# Edits to a minibinder against a bacterial thioesterase domain-containing protein

The binder covered an exposed strand edge and an adjoining, largely hydrophobic helix face on a bacterial thioesterase domain-containing protein.

Target sequence: MAVRDYELDRFGVIKNTVYQNYLEHVRHMFLESLGVKFTDLSAQGFSPVITRAELDYCGSLKNGDEFVVNLKLASLTKVKFIFLQKIRSLPREILIINARITGTILNSSRRPFLPAAFKYLRTVLSS

Starting binder, 81 residues: MAFYIELMGLRIQLREDKRNGKVIVDILPGKGADFEKAKQPIFNFIELNIRGIGKSALVDRDLSEFKPAGNGWYRYEIPLN

A model of the two together, with the target as the first chain:
Amino acid sequence: MAVRDYELDRFGVIKNTVYQNYLEHVRHMFLESLGVKFTDLSAQGFSPVITRAELDYCGSLKNGDEFVVNLKLASLTKVKFIFLQKIRSLPREILIINARITGTILNSSRRPFLPAAFKYLRTVLSS
Amino acid sequence: MAFYIELMGLRIQLREDKRNGKVIVDILPGKGADFEKAKQPIFNFIELNIRGIGKSALVDRDLSEFKPAGNGWYRYEIPLN
Repeated sequence: MAVRDYELDRFGVIKNTVYQNYLEHVRHMFLESLGVKFTDLSAQGFSPVITRAELDYCGSLKNGDEFVVNLKLASLTKVKFIFLQKIRSLPREILIINARITGTILNSSRRPFLPAAFKYLRTVLSS
Repeated sequence: MAFYIELMGLRIQLREDKRNGKVIVDILPGKGADFEKAKQPIFNFIELNIRGIGKSALVDRDLSEFKPAGNGWYRYEIPLN
């Protein structure tokens, strides 16, 4: 069906998994932009793991729609992180997705551990 | 093609100008946004996006390169190697 392939190729896809891909992409780029390199984490035996994803599907995107993905780091402790994310259509700013993403970082012993590389993230949290 | 992200109260648009070999960065600060605190994370984010498209660039981190572009937007242009 052209709709499924079209949705994956055009970023206008309404399928729920595509919205999750948009959210994940922004989280990964945000973490790497602050010096949290996934290759370094992997080499040190750290594994970021999502433990809970709460998504409200408040609207839908159509083929060719422009949209903005928001990201805010709401919490960062020794054992967990919480991201708040929204997707809004443009230009009208209609809420499409509201998300709360909870996760942890496991060390090589598969126990929660906050790597030193995450120190800078706490300064962003206060903004 | 437009790519929009909001981080730290800033709306950021990245687009590649293939004809001129540049990445165009447009930033719209929201009310209460602290652009000075956001500079370093924003420059790091831009550099990673440039690397993600298989290019590299010398990124000048001088804020004076963001120039007014109308309607509250600021523009920064990054030549690609």

The binder's first strand paired with the target's backbone at V69 and L71, while its first helix lay across target M29, E32, S33 and L34. All structures and shifts in binding described here were computed, and none was checked by experiment.

## Trial 1: F3→E

F3→E left predicted binding about the same. Phenylalanine had rested against target H25, whereas glutamate only grazed H25 and F67. A new hydrogen bond from binder E6 to target N70 may have offset the loss. The starting design remained the running best.

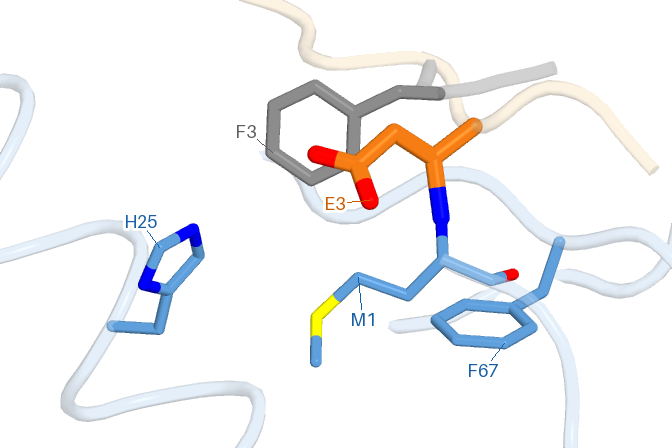
F3→E, with the old side chain gray, the new one orange, and target M1, H25 and F67 blue. The close-ups each come from a single predicted structure, whose polar contacts are dashed; a bond that most other predictions lack is treated as absent in the text.

## Trial 2: G9→N

G9→N was predicted to strengthen binding and was carried forward. Neither loop residue held a steady target contact, but binder F3 gained packing, and Y4 a backbone hydrogen bond, with target F67. Replacing a flexible glycine may have steadied the preceding strand.

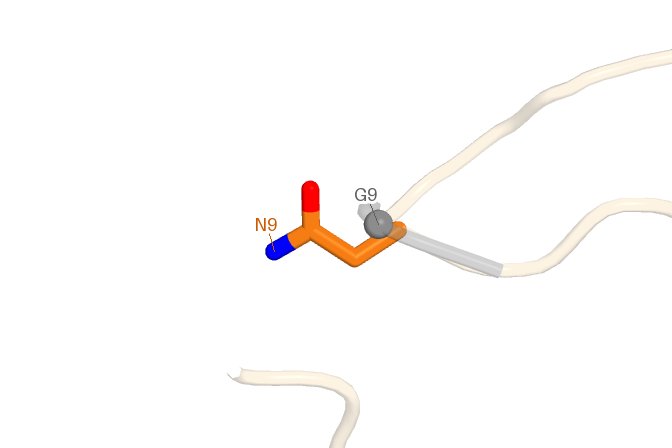
G9→N, with no target residue near enough to draw.

## Trial 3: N44→D

N44→D made the design less likely to bind, by the model, and was dropped. On the binder's helix, asparagine had packed against target S33 and hydrogen-bonded to its backbone. Aspartate cannot donate such a bond, a possible cause, though the variant could not be placed reliably.

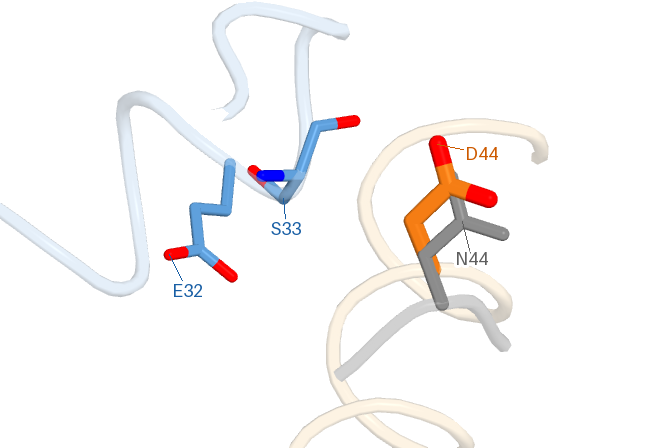
N44→D beside target E32 and S33.

## Trial 4: N44→L

N44→L was predicted to weaken binding, so N44 stayed. The pose was uncertain, but leucine, like aspartate, lacks the amide, suggesting that the hydrogen bond to target S33 mattered more than bulk.

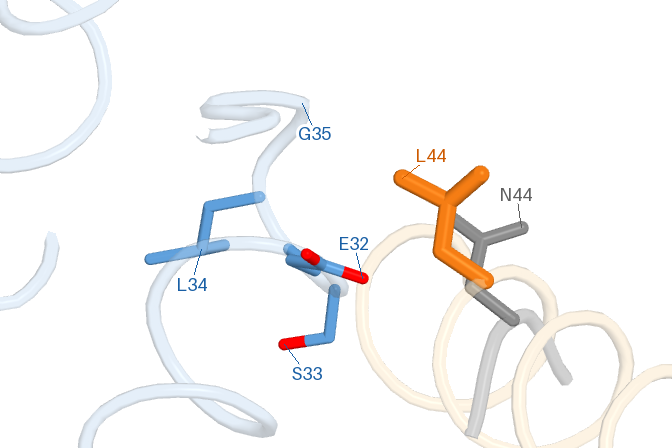
N44→L beside target E32, S33, L34 and G35.

## Trial 5: E6→F

With E6→F, the design was far less likely to bind, by the model, and was set aside. Glutamate had lain against target V68 and N70, its backbone paired with V69 and L71. No dependable pose emerged; an aromatic ring may be a poor partner for polar N70.

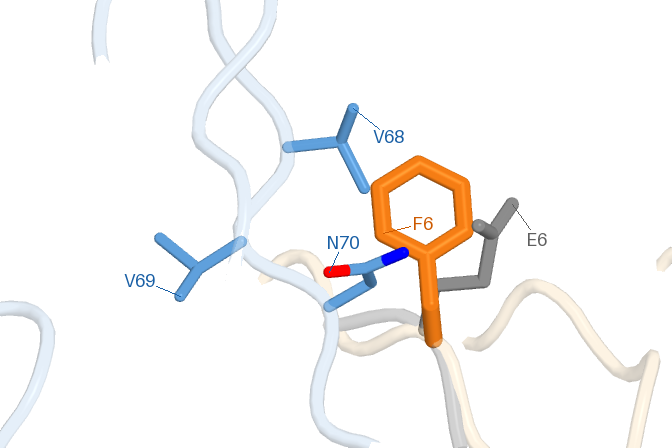
E6→F laid onto the earlier pose, near target V68, V69 and N70.

## Trial 6: E6→S

E6→S sharply weakened predicted binding, and E6 was retained. This variant also lacked a trustworthy pose. Serine is polar but short and neutral, so glutamate's reach or charge probably mattered.

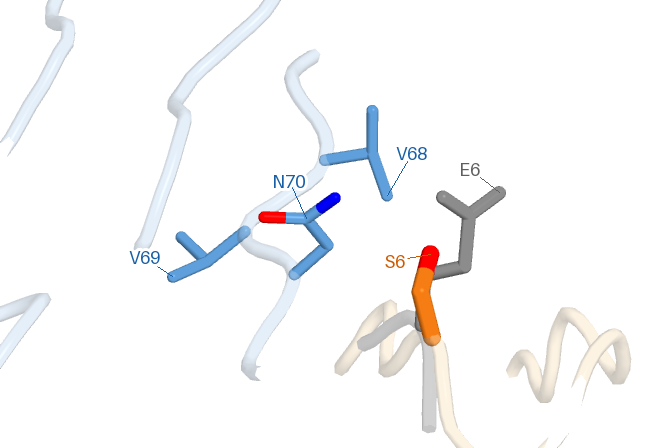
E6→S laid onto the earlier pose, near target V68, V69 and N70.

## Trial 7: L7→W

L7→W was predicted to weaken binding greatly and was discarded. Leucine had nestled against target F30 and L71. Tryptophan may be too large for that hydrophobic space between helix and strand, although no reliable pose showed a clash.

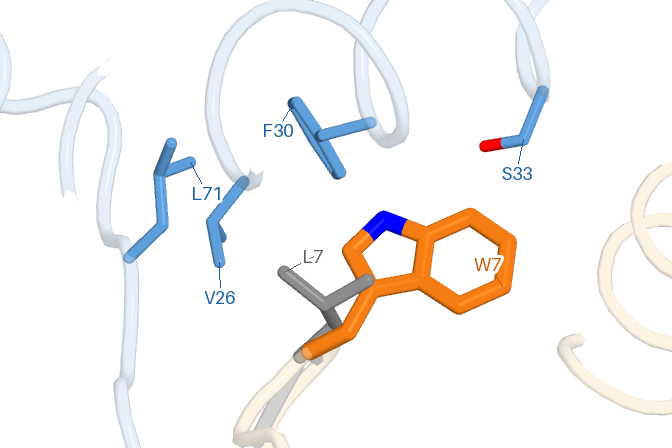
L7→W laid onto the earlier pose, near target V26, F30, S33 and L71.

## Trial 8: Y4→E

Y4→E made the design far more likely to bind, by the model, and it became the running best. Tyrosine had covered target V68 and L90, with backbone bonds to F67 and V69. Glutamate instead paired with target V69 and L71, and both packed against and hydrogen-bonded to N70.

The pose shifted along the strand edge. Binder A2 took over contacts with target V68 and V69, and binder M1 replaced F3 against target F67. Binder I5 left target V26, and binder E6 lost its backbone bond to target V69. The gain plausibly came from this new register, which engaged the binder's N-terminus and gave N70 a polar partner.

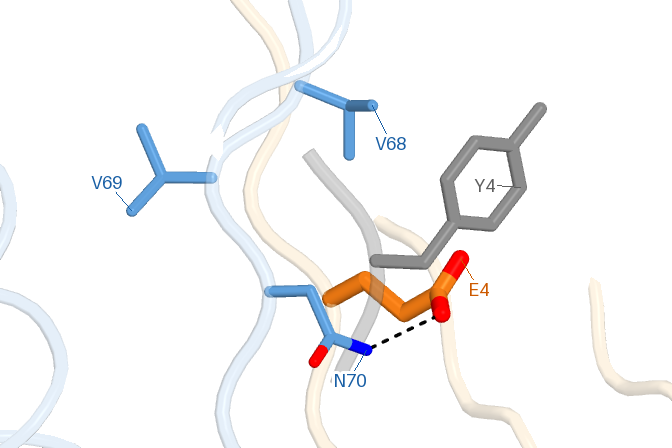
Y4→E near target V68, V69 and N70, with the old binder laid onto the new pose.

## Trial 9: Q13→F

Predicted binding was essentially unchanged by Q13→F, which was not kept. On the binder's second strand, glutamine had made no lasting contact, while phenylalanine reached target V68. Binder F45 met target F30, and target H25 traded packing from binder F3 for a hydrogen bond from binder N49. These added contacts brought no evident benefit.

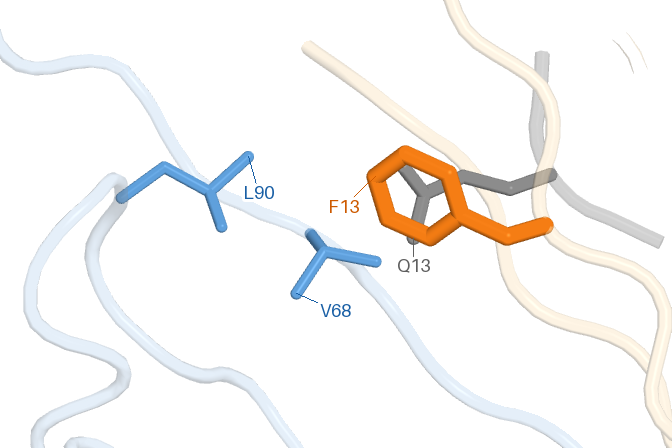
Q13→F beside target V68 and L90.

## Trial 10: L7→V

L7→V weakened predicted binding, so leucine stayed. In the shifted pose it had touched target F30 and V124; valine kept only V124. The shorter side chain apparently gave up useful hydrophobic packing, even though binder Q13 gained contact with target V68.

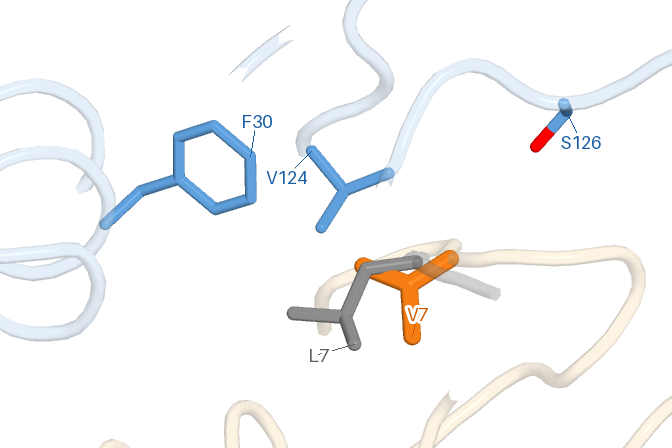
L7→V beside target F30, V124 and S126.

## Trial 11: A2→S

A2→S left the design less likely to bind, by the model, and was dropped. Backbone bonds to target F67 and V69 and packing against V68 all persisted, so the contacts did not explain the result. A hydroxyl may be unfavorable beside hydrophobic V68.

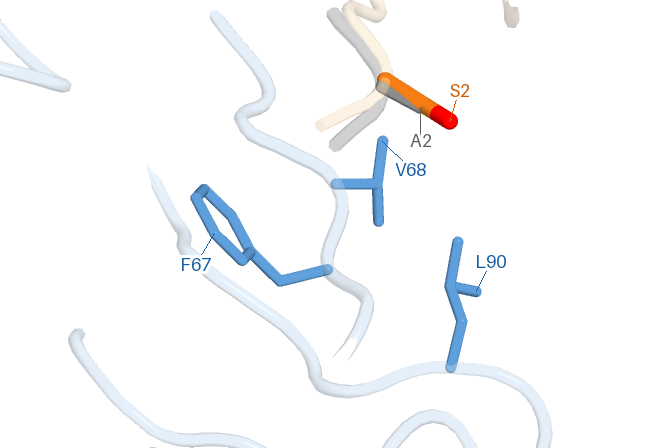
A2→S beside target F67, V68 and L90.

## Trial 12: E6→K

E6→K was predicted to weaken binding severely and was rejected. Glutamate had hydrogen-bonded to target N70, paired with L71 and lain against K72. Lysine gave no reliable pose, but a positive charge there would be expected to repel K72.

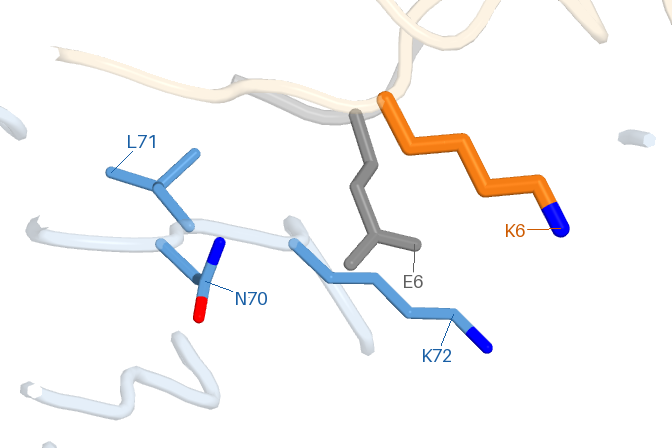
E6→K beside target N70, L71 and K72.

## Trial 13: N49→L

With N49→L, the design was about as likely to bind, by the model, and N49 stayed. Asparagine had packed from the binder's helix against target M29, which leucine only brushed. New contacts from binder I5 to target L71 and binder F45 to target F30 may have compensated.

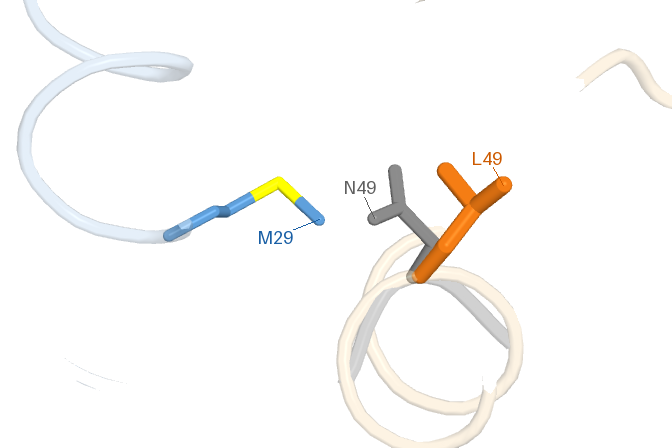
N49→L beside target M29.

## Trial 14: E6→R

E6→R greatly weakened predicted binding and was discarded. No credible pose replaced glutamate's contacts with target N70, L71 and K72. Repulsion may have contributed, but neutral replacements had also fared badly in the earlier pose, pointing to a need for glutamate itself.

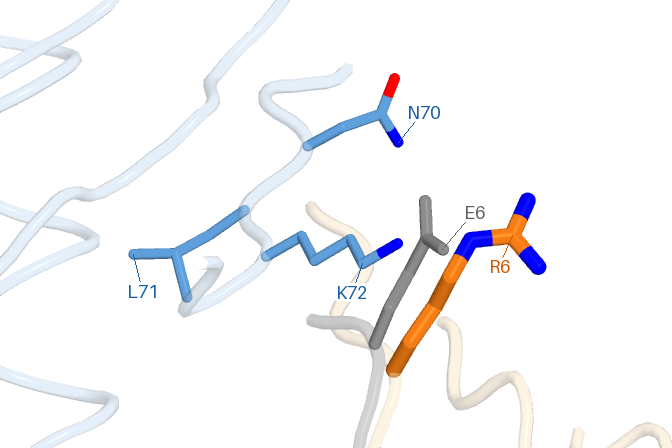
E6→R beside target N70, L71 and K72.

## Trial 15: E4→G

By the model, E4→G made the design far less likely to bind, so E4 stayed. Glycine preserved the backbone bonds to target V69 and L71 but lost the packing and hydrogen bond with N70, and binder E6 lost its own bond to N70. Backbone pairing alone appeared insufficient, and glycine may also have loosened the strand.

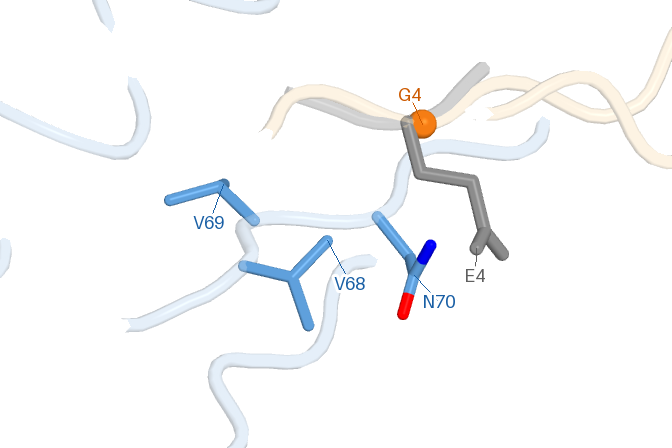
E4→G beside target V68, V69 and N70.

## Trial 16: N9→L

N9→L made no clear difference to predicted binding and was not adopted. Asparagine had only skimmed target S127, and leucine found no steady partner, so there seemed little to lose at this loop position.

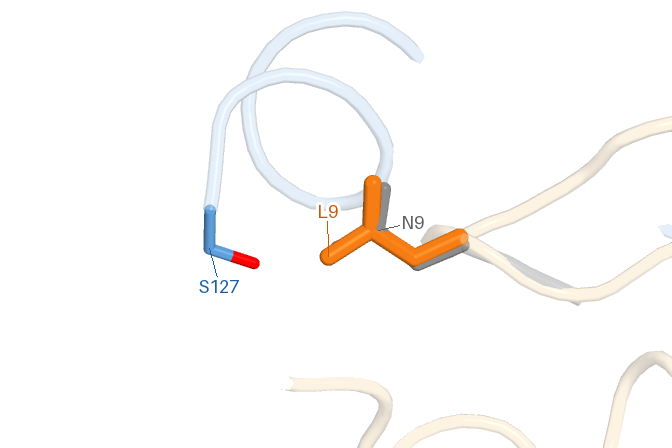
N9→L beside target S127.

## Trial 17: N9→Y

N9→Y left predicted binding level with the running best, which kept N9. Tyrosine reached target S126 without apparent benefit. The similar showing of asparagine, leucine and tyrosine suggested that the earlier gain came from removing glycine.

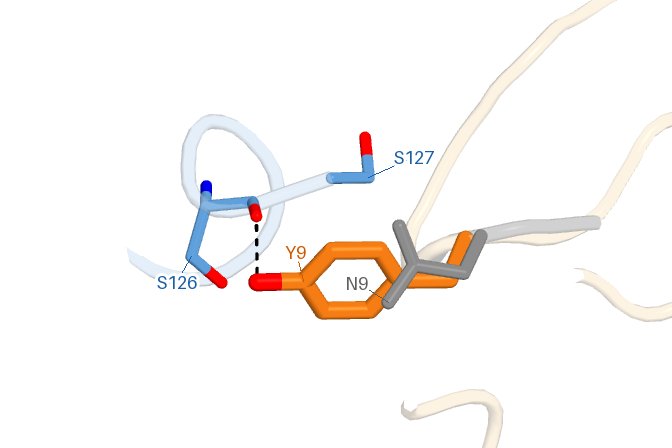
N9→Y beside target S126 and S127.

## Trial 18: A2→I

A2→I was predicted to strengthen binding and was carried forward. Isoleucine retained the backbone bonds to target F67 and V69 and extended alanine's packing from V68 to L90. Together with the serine result, this suggested a preference for a larger hydrophobic residue; isoleucine's branched side chain also suits a strand.

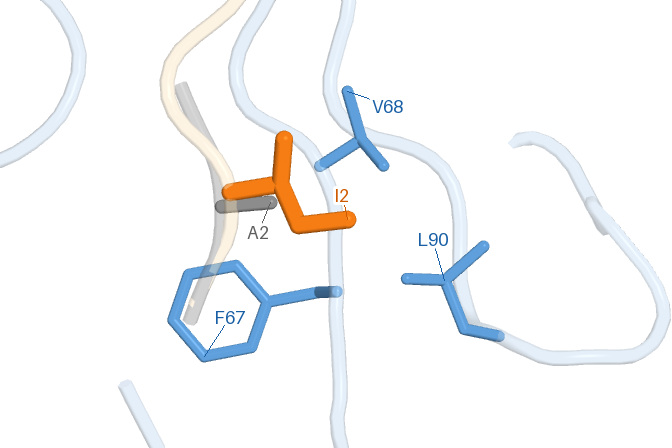
A2→I beside target F67, V68 and L90.

## Trial 19: F45→L

F45→L made the design more likely to bind, by the model, and was kept. Leucine touched target M29 and S33 as phenylalanine had, while binder F3 gained target M29 and binder I5 regained target V26. The smaller helix residue may have let the binder's strand settle closer to the target's helix.

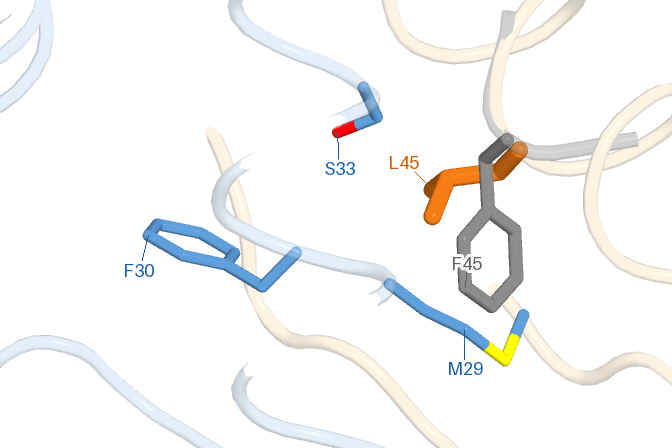
F45→L beside target M29, F30 and S33.

## The final design: A2→I/Y4→E/G9→N/F45→L

The overall best design combined A2→I/Y4→E/G9→N/F45→L. By the model, it was far more likely to bind than the start, and its interface was predicted with confidence.

Final binder: MIFEIELMNLRIQLREDKRNGKVIVDILPGKGADFEKAKQPIFNLIELNIRGIGKSALVDRDLSEFKPAGNGWYRYEIPLN

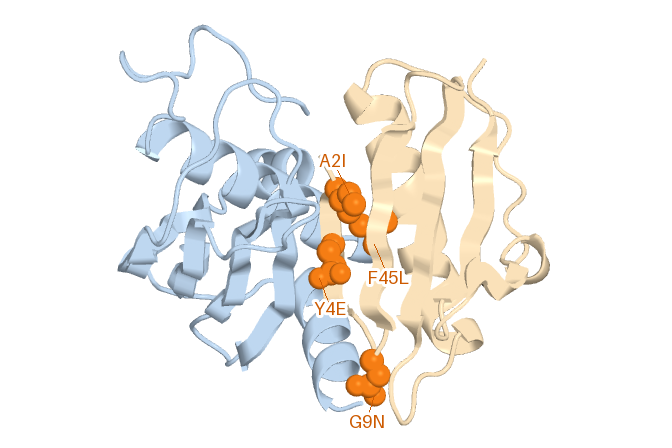
The whole final complex, with the target pale blue, the binder pale orange and side chains that differ from the start as orange spheres.

## What this target wanted from a binder

The predictions favored a binder strand paired with target F67, V69 and L71, with side chains matched to the surface alongside. Binder position 2 did best with hydrophobic isoleucine over target V68 and L90. Positions 4 and 6 favored glutamates, both hydrogen-bonded to target N70; in the final complex, E4 also formed a salt bridge with target R88, and E6 lay against target K72.

Against the target's helix, the predictions favored moderate hydrophobic bulk: leucine over valine or tryptophan at binder position 7, and leucine over phenylalanine at 45. Binder F3 and I5 covered target V26 and its neighbors, while position 44 favored an amide able to bond to the backbone of target S33.

Binder positions 3, 13 and 49 tolerated the edits tried. The predictions argued against glycine at 4 or 9, serine at 2, and every tested replacement of binder E6, L7 or N44.